Researcher: The target is a TonB C-terminal domain-containing protein from Myroides.

Target sequence: MKIHLTIFLFLIALGSLSAQNSTSTSPKEEQLVDDDEIYLLVDKAPEYPGGSSAFRKDFEALFEPPRIEASIRKLVFVVRYVVEKDGQVSTIEIVRDYGYDIEQRVKTTFEQLKTWQPGSNKGHPVRVLMTLPLTVFPIIEESN

Starting minibinder: QRSYRFRMLEEQHNEEQARVLDEFQARRKREGKSYSKEDLQKATDEFVARLLDKLEKMPDDEEQ

In silico complex, binder last:
């Protein structure tokens, strides 16, 4: 009785060490997808050098809002962007794009900003989705 | 006068955005599926719509 059990345990132990890792499909697929994952909730959020107040100051100094007709009360839109694992900004998308070259003006602004500290989970940098709600107002001046 | 030509909101949207993503990630785990980039955009669309509505309702000048 005991001798038979010992022999089976040896064979199972050897098989379990190698075979389980080579035949698993679901864990392998999940592990292969992690590099492209975009997070919204993270242990440490992306941080602009100098914090949110520095980001606001730099963005306000660099962003060139379009000229819009004085009859337009305002244009409201949201910028969605990704802070990458290396702190670069990518995947800029304008939700409710009115034209006026807004997408390019936003992209040009982000190109001039400083490199972010990336967000992280458990000490590992991850891609993080950010949003920036913006409102553009008409200029009241009649310079034309 | 070069007052405000544009206005930006900051941190308040992060909490609502986080709730939307928590629901999205919980669904992903329950269904055993990955979601496409389009699915992620759809999951955040309601949050973005709320941000847009908030911007529309804000006073137009900076004194308010």

Modeller: All structures and binding effects here are computed predictions that await experimental confirmation.

Researcher: The first round is A18F, in the binder's first helix, where alanine only grazes target L41. Is that a favourable change for binding?

Modeller: It is predicted to be neutral, so the starting design remains the template, the best design so far. F18 finds no lasting partner, although binder L40 now meets target L40. The ring seems to have no pocket to fill.

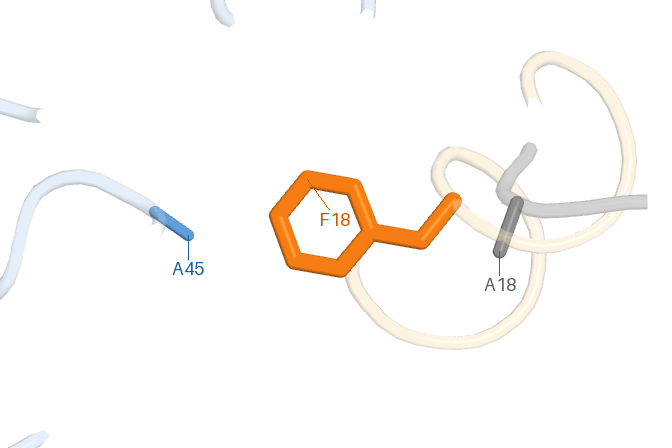
A18F near target A45, with the old binder overlaid on the new pose, the old side chain gray, the new one orange and target residues blue. Throughout, dashed lines are the polar contacts of just the one model drawn; a bond that most other predictions lack is treated as absent in the text.

Researcher: Binder L52, in the second helix, rests against target V76, F77, V78 and R96. Is the L52V variant a stronger binder than the template?

Modeller: No, it is predicted to be weaker, and leucine stays. The variant has no reliable bound pose, so its contacts are unknown. Valine is shorter and less suited to a helix, and either could spoil the fit against this largely hydrophobic patch.

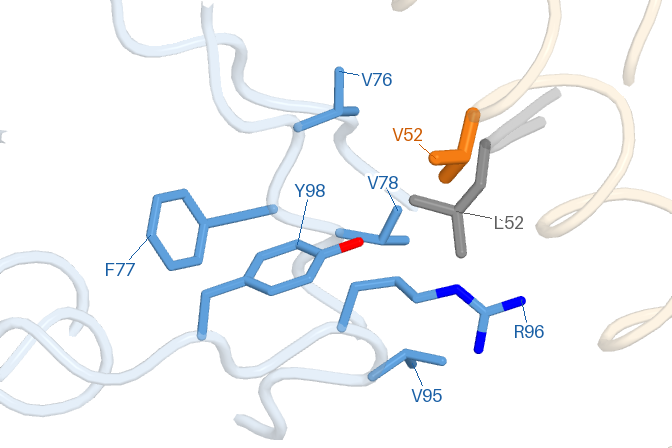
L52V with target V76, F77, V78, V95, R96 and Y98.

Researcher: Good or bad for binding: D22R, in the first helix, where aspartate hardly reaches target L41?

Modeller: Good, by the prediction, and it enters the template. R22 lies against target L41, as does binder Q25, while binder H13 meets target P133. Binder R7 moves away from the like charge of target K74, though binder M8 loses target L134 and binder T44 loses its hydrogen bond to target R80. Arginine's long aliphatic stem probably suits a leucine neighbour better than a short carboxylate does.

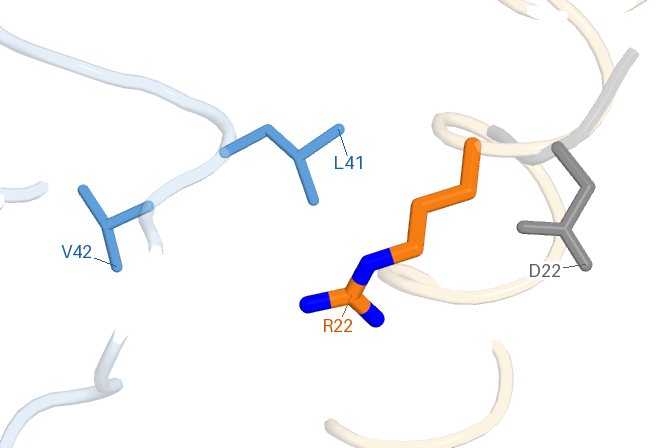
D22R beside target L41 and V42, with the old binder overlaid on the new pose.

Researcher: H13, in the same helix, hydrogen-bonds to target T131 and leans on T131 and P133. Does the H13A variant still hold onto the target as well as before?

Modeller: Yes, and even better in the prediction, so it is carried forward. A13 keeps the contact with P133, and binder N14 now settles against T131 and hydrogen-bonds to its backbone. Removing the bulky ring may let the helix sit more snugly on this target strand.

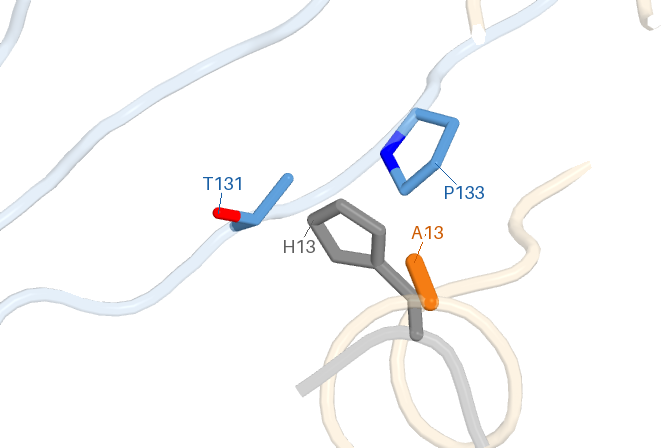
H13A with target T131 and P133.

Researcher: R7, in the binder's strand, pairs backbone to backbone with target T135, and D53, in its second helix, forms a salt bridge with target R96. Are R7A and D53I favourable together?

Modeller: They are predicted to be neither favourable nor harmful, and neither is kept. The pose shifts: A7 pairs with target P133 and touches L134, while I53 has no steady partner. Binder S3 and Y4 gain contacts as F6 and M8 lose some. The strand seems to slide along the target, with gains offsetting losses.

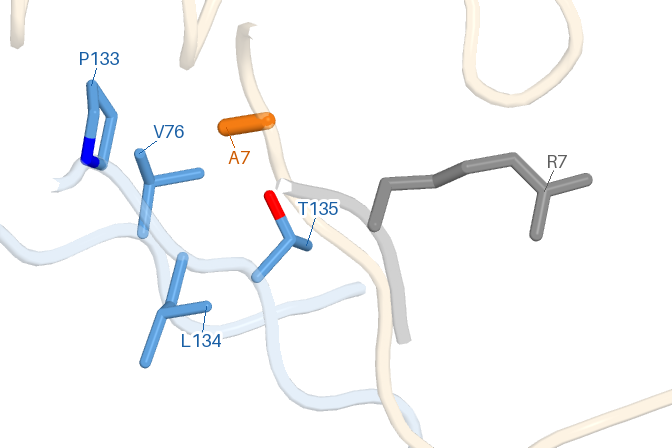
R7A among target V76, P133, L134 and T135, with the old binder overlaid on the new pose.

Researcher: Binder K37, in the second helix, makes a salt bridge with target E37. Is the K37E variant a stronger binder?

Modeller: No, it is modelled as equivalent, and lysine stays. The glutamate gives up the bridge and merely brushes target I12. That ion pair with a target loop apparently contributes little.

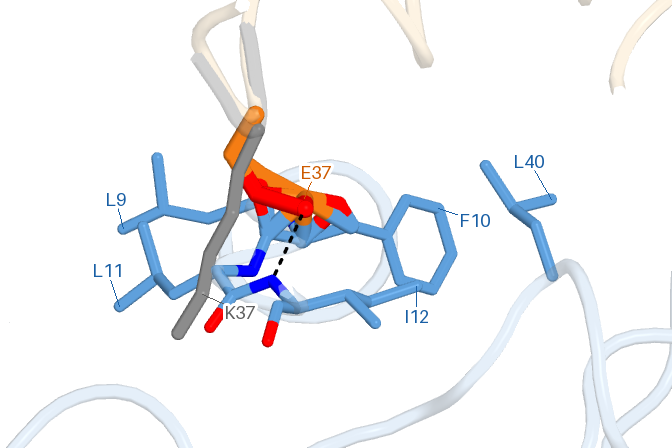
K37E near target F10, I12 and L40, with the old binder overlaid on the new pose.

Researcher: A turn further along, binder Q41 makes only glancing contact with target L40 and R80. Is Q41M good or bad for binding?

Modeller: Good, as computed, and it joins the template. M41 nestles against target F8, I12 and L40. A flexible nonpolar chain probably covers these hydrophobic residues better than a polar amide can.

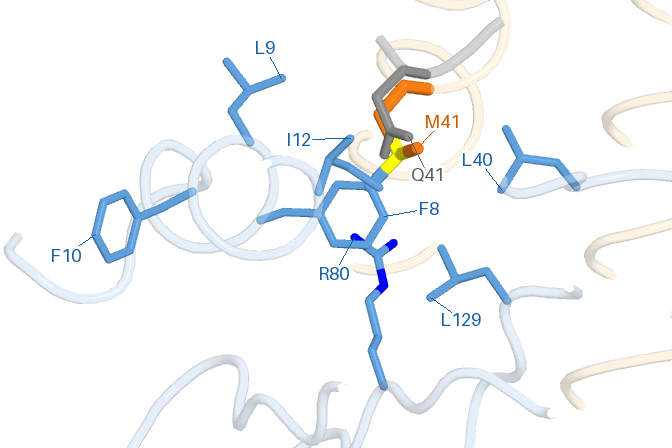
Q41M with target F8, I12, L40, R80 and L129.

Researcher: In the binder's first helix, L21 sits against target L40 and L41. Does the L21I variant hold on as well?

Modeller: Yes, just as well in the prediction, which leaves the template unchanged. I21 reaches the same leucines, though binder D45 loses contact with target F8. Either isomer seems to supply the nonpolar surface needed.

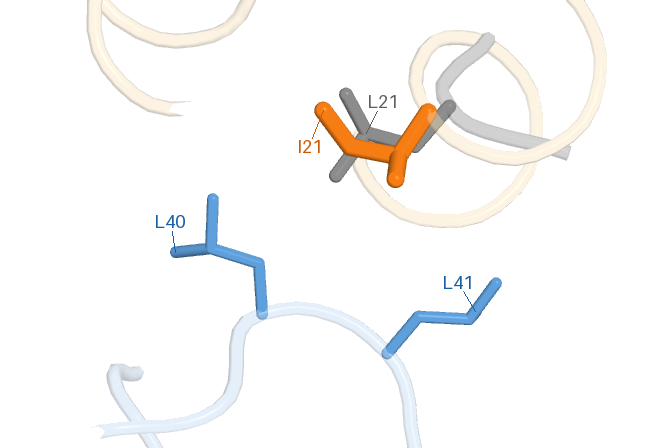
L21I against target L40 and L41.

Researcher: This round combines M8I and L21W. In the binder's strand, M8 contacts target F55, R56, F59, L132 and L134, while binder L21 contacts target L40 and L41. Is the pair favourable?

Modeller: No, it is predicted to be unfavourable and is dropped. The pose shifts. I8 has a backbone hydrogen bond to R56 but no longer reaches F55, while W21 keeps both leucines. Binder N14 loses its packing against target T131, and binder M41 leaves target L40. Isoleucine's shorter reach or tryptophan's bulk could be responsible, but the pair does not separate them.

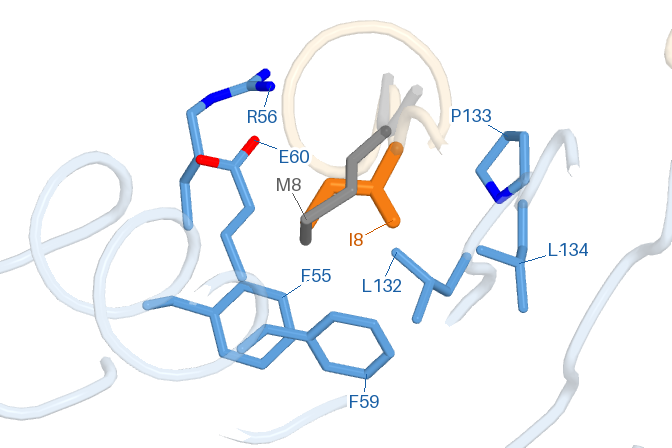
M8I among target F55, R56, F59, L132 and L134.

Researcher: Back at binder A18, which just skims target L41, is the A18D variant stronger than the template?

Modeller: No, its predicted binding is weaker, so alanine remains. D18 also just skims L41, and the pose shifts. The contacts offer little explanation. Since phenylalanine is tolerated here, aspartate's charge or its poor fit in a helix is a likelier cause than size.

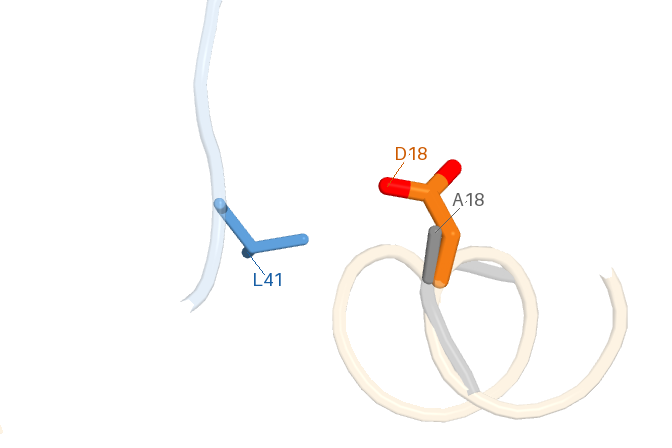
A18D beside target L41.

Researcher: F6, in the binder's strand, touches target F59, E60, F63, P65, L134 and V136, and Q25, in its first helix, touches target L41. Good or bad: F6I with Q25I?

Modeller: Good, according to the prediction, and both replacements enter the template. I6 keeps those neighbours except P65, while I25 scarcely meets L41. Binder S3 gains contact with target I139, and binder E10 with target R56. Branched isoleucine favours strands and may seat this one better, but neither replacement can be credited alone.

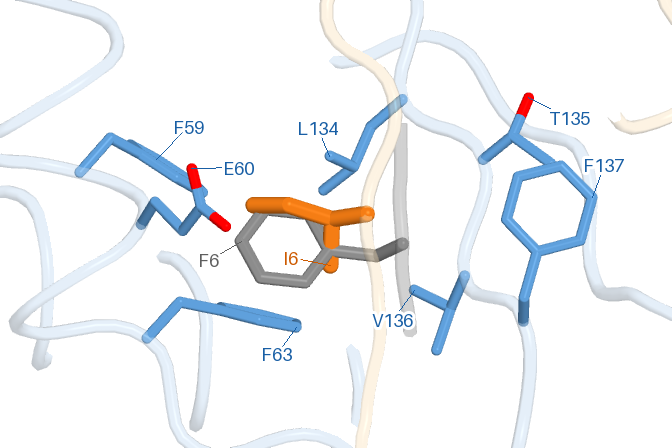
F6I among target F59, E60, F63, L134 and V136.

Researcher: In the binder's opening loop, S3 touches target I139, while Y4 lies on target P65 and hydrogen-bonds to the backbone of F63. With S3F and Y4W, does the binder hold on as well?

Modeller: Yes, it is expected to hold just as well, and the template stays. F3 pairs with the I139 backbone, and W4 spreads over target P65, I68, F137 and P138, while binder L52 loses target V76. Extra contact at a probably mobile chain end may be worth little.

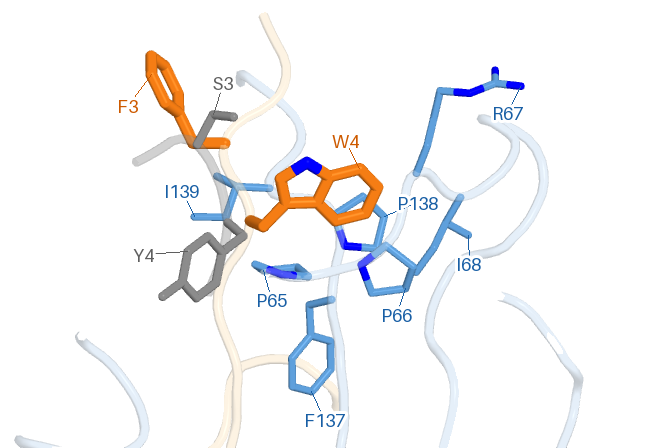
S3F and Y4W with target P65, I68, F137, P138 and I139.

Researcher: Binder L9, in the loop after the strand, rests on target P133 and shares a backbone hydrogen bond with it. Is L9W favourable?

Modeller: It is computed to be neutral and is not adopted. W9 preserves both interactions. Binder E63 gains target F137, while binder E10 loses its salt bridge to target R56. The backbone bond, which either residue supplies, may matter more here than side-chain size.

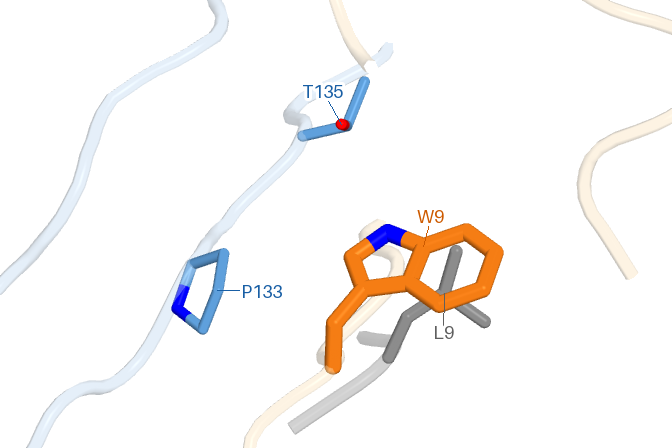
L9W with target P133 and T135.

Researcher: Binder E56, in the second helix, has a backbone hydrogen bond to target K74 and a salt bridge with target R96. Is the E56R variant stronger?

Modeller: No, it is predicted to be equivalent, so glutamate stays. The arginine keeps the backbone bond and lies against target V76, but brings positive charge near R96. The added packing may offset the repulsion, or the bridge may simply matter little.

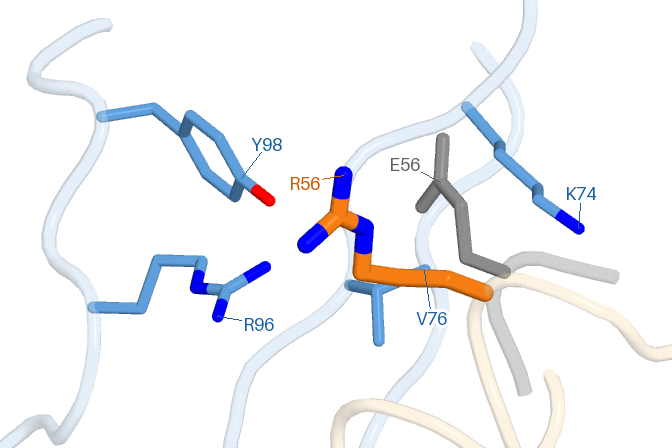
E56R with target K74, V76, R96 and Y98.

Researcher: A13, in the binder's first helix, touches target P133, and D45, in its second, forms a salt bridge with target R80. Are A13L and D45W together good or bad for binding?

Modeller: Bad, with a large predicted loss, and both are discarded. L13 contacts target T131 and P133, while W45 trades the bridge for contact with target V95. Binder L9 loses its backbone bond to P133, and binder S3 and E10 lose packing too. Renewed bulk at position 13 would fit the advantage of alanine over histidine, but the lost bridge could also be to blame.

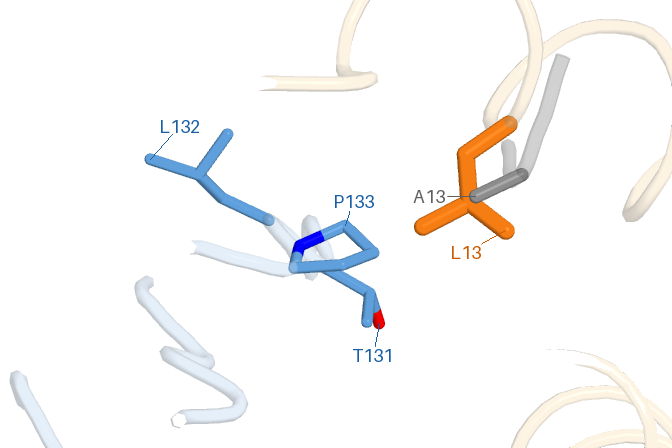
A13L against target T131, L132 and P133.

Researcher: Binder T44, in the second helix, is only in faint contact with target L40 and R80. Does the T44E variant still hold on as well?

Modeller: Yes, just as well as modelled, and threonine is retained. E44 forms a salt bridge with R80, while binder S3 loses target I139 and binder M41 loses target L40. Binder D45 already pairs with R80 in the template, so another acid may add little.

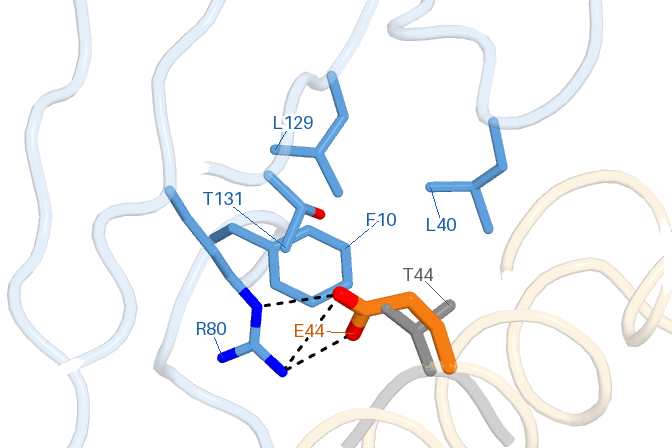
T44E with target L40, R80, L129 and T131.

Researcher: Binder Y4 touches target P65 and bonds to the F63 backbone. Binder E10, in the first helix, contacts target F55 and L132 and makes a salt bridge with R56. Is Y4R with E10Q favourable?

Modeller: The prediction is neutral, so neither is taken up. R4 only brushes target F137. Q10 loses the bridge but keeps F55 and L132 and hydrogen-bonds to target Y81, while binder E11 bonds to target S52. The new polar contacts may compensate for the old.

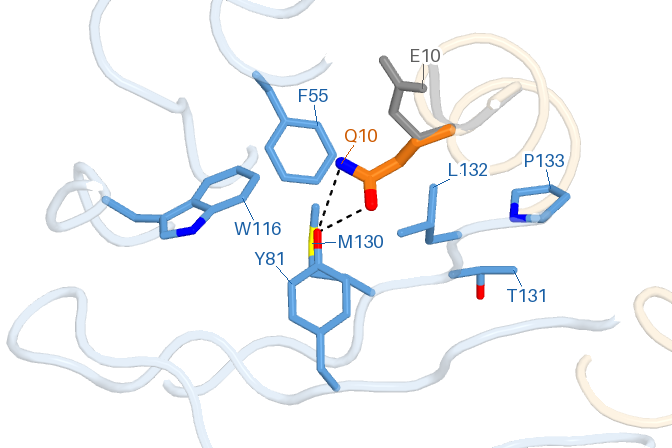
E10Q with target F55, Y81 and L132.

Researcher: In the template's second helix, M41 now contacts target L40 and L129, and L52 covers target V76, F77, V78, V95 and R96. Does M41L with L52K make a stronger binder?

Modeller: No, a weaker one by the prediction, and the template stands. Binder L41 still finds hydrophobic partners in target F8 and L40. K52 hydrogen-bonds to target Y98, but leaves the hydrophobic patch and puts its charge beside R96. Given the result for L52V, lysine is the likelier cause, although it is not isolated here.

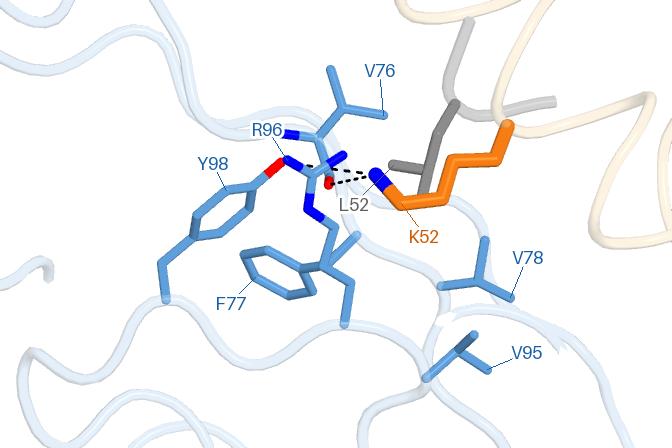
L52K with target V76, F77, V78, V95, R96 and Y98.

Researcher: Which design ranks best overall?

Modeller: The one carrying F6I, H13A, D22R, Q25I and Q41M. It is predicted to bind far better than the start, and its interface is modelled with confidence.

Its sequence: QRSYRIRMLEEQANEEQARVLREFIARRKREGKSYSKEDLMKATDEFVARLLDKLEKMPDDEEQ

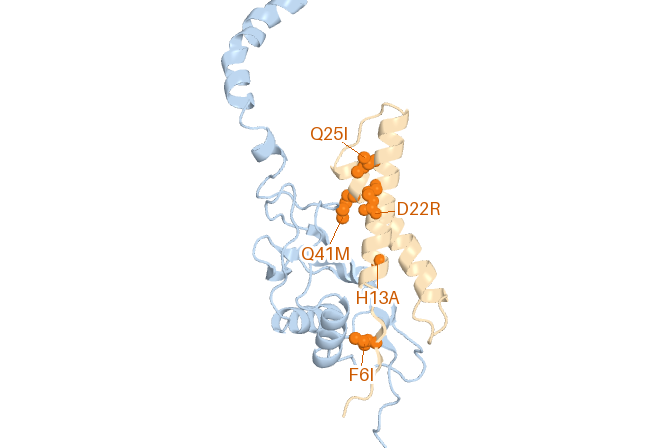
The whole final complex, with the target pale blue, the binder pale orange and side chains that differ from the start as orange spheres.

Researcher: What does this target want from a binder?

Modeller: The predictions favour a binder strand that pairs with the target's backbone at P133, T135 and F137, with hydrophobic side chains at binder positions 6 and 8 facing the surface around target F55, F59 and F63. The best design uses isoleucine at 6 and methionine at 8, though the evidence for each comes from paired replacements.

In the first helix, they favour a small residue at 13 against target P133, an aliphatic one at 21 against target L40 and L41, and arginine over aspartate at 22. In the second, they favour methionine over glutamine at 41, near target L40, and leucine at 52 over the patch around target V76 and V78.

They argue against valine at binder position 52 and aspartate at 18, and less directly against lysine at 52. M8I with L21W also lowers predicted binding, and A13L with D45W lowers it greatly. Larger aromatics at binder positions 3, 4 and 9, charge reversals at 37 and 56, and an added salt bridge at 44 leave predicted binding about the same.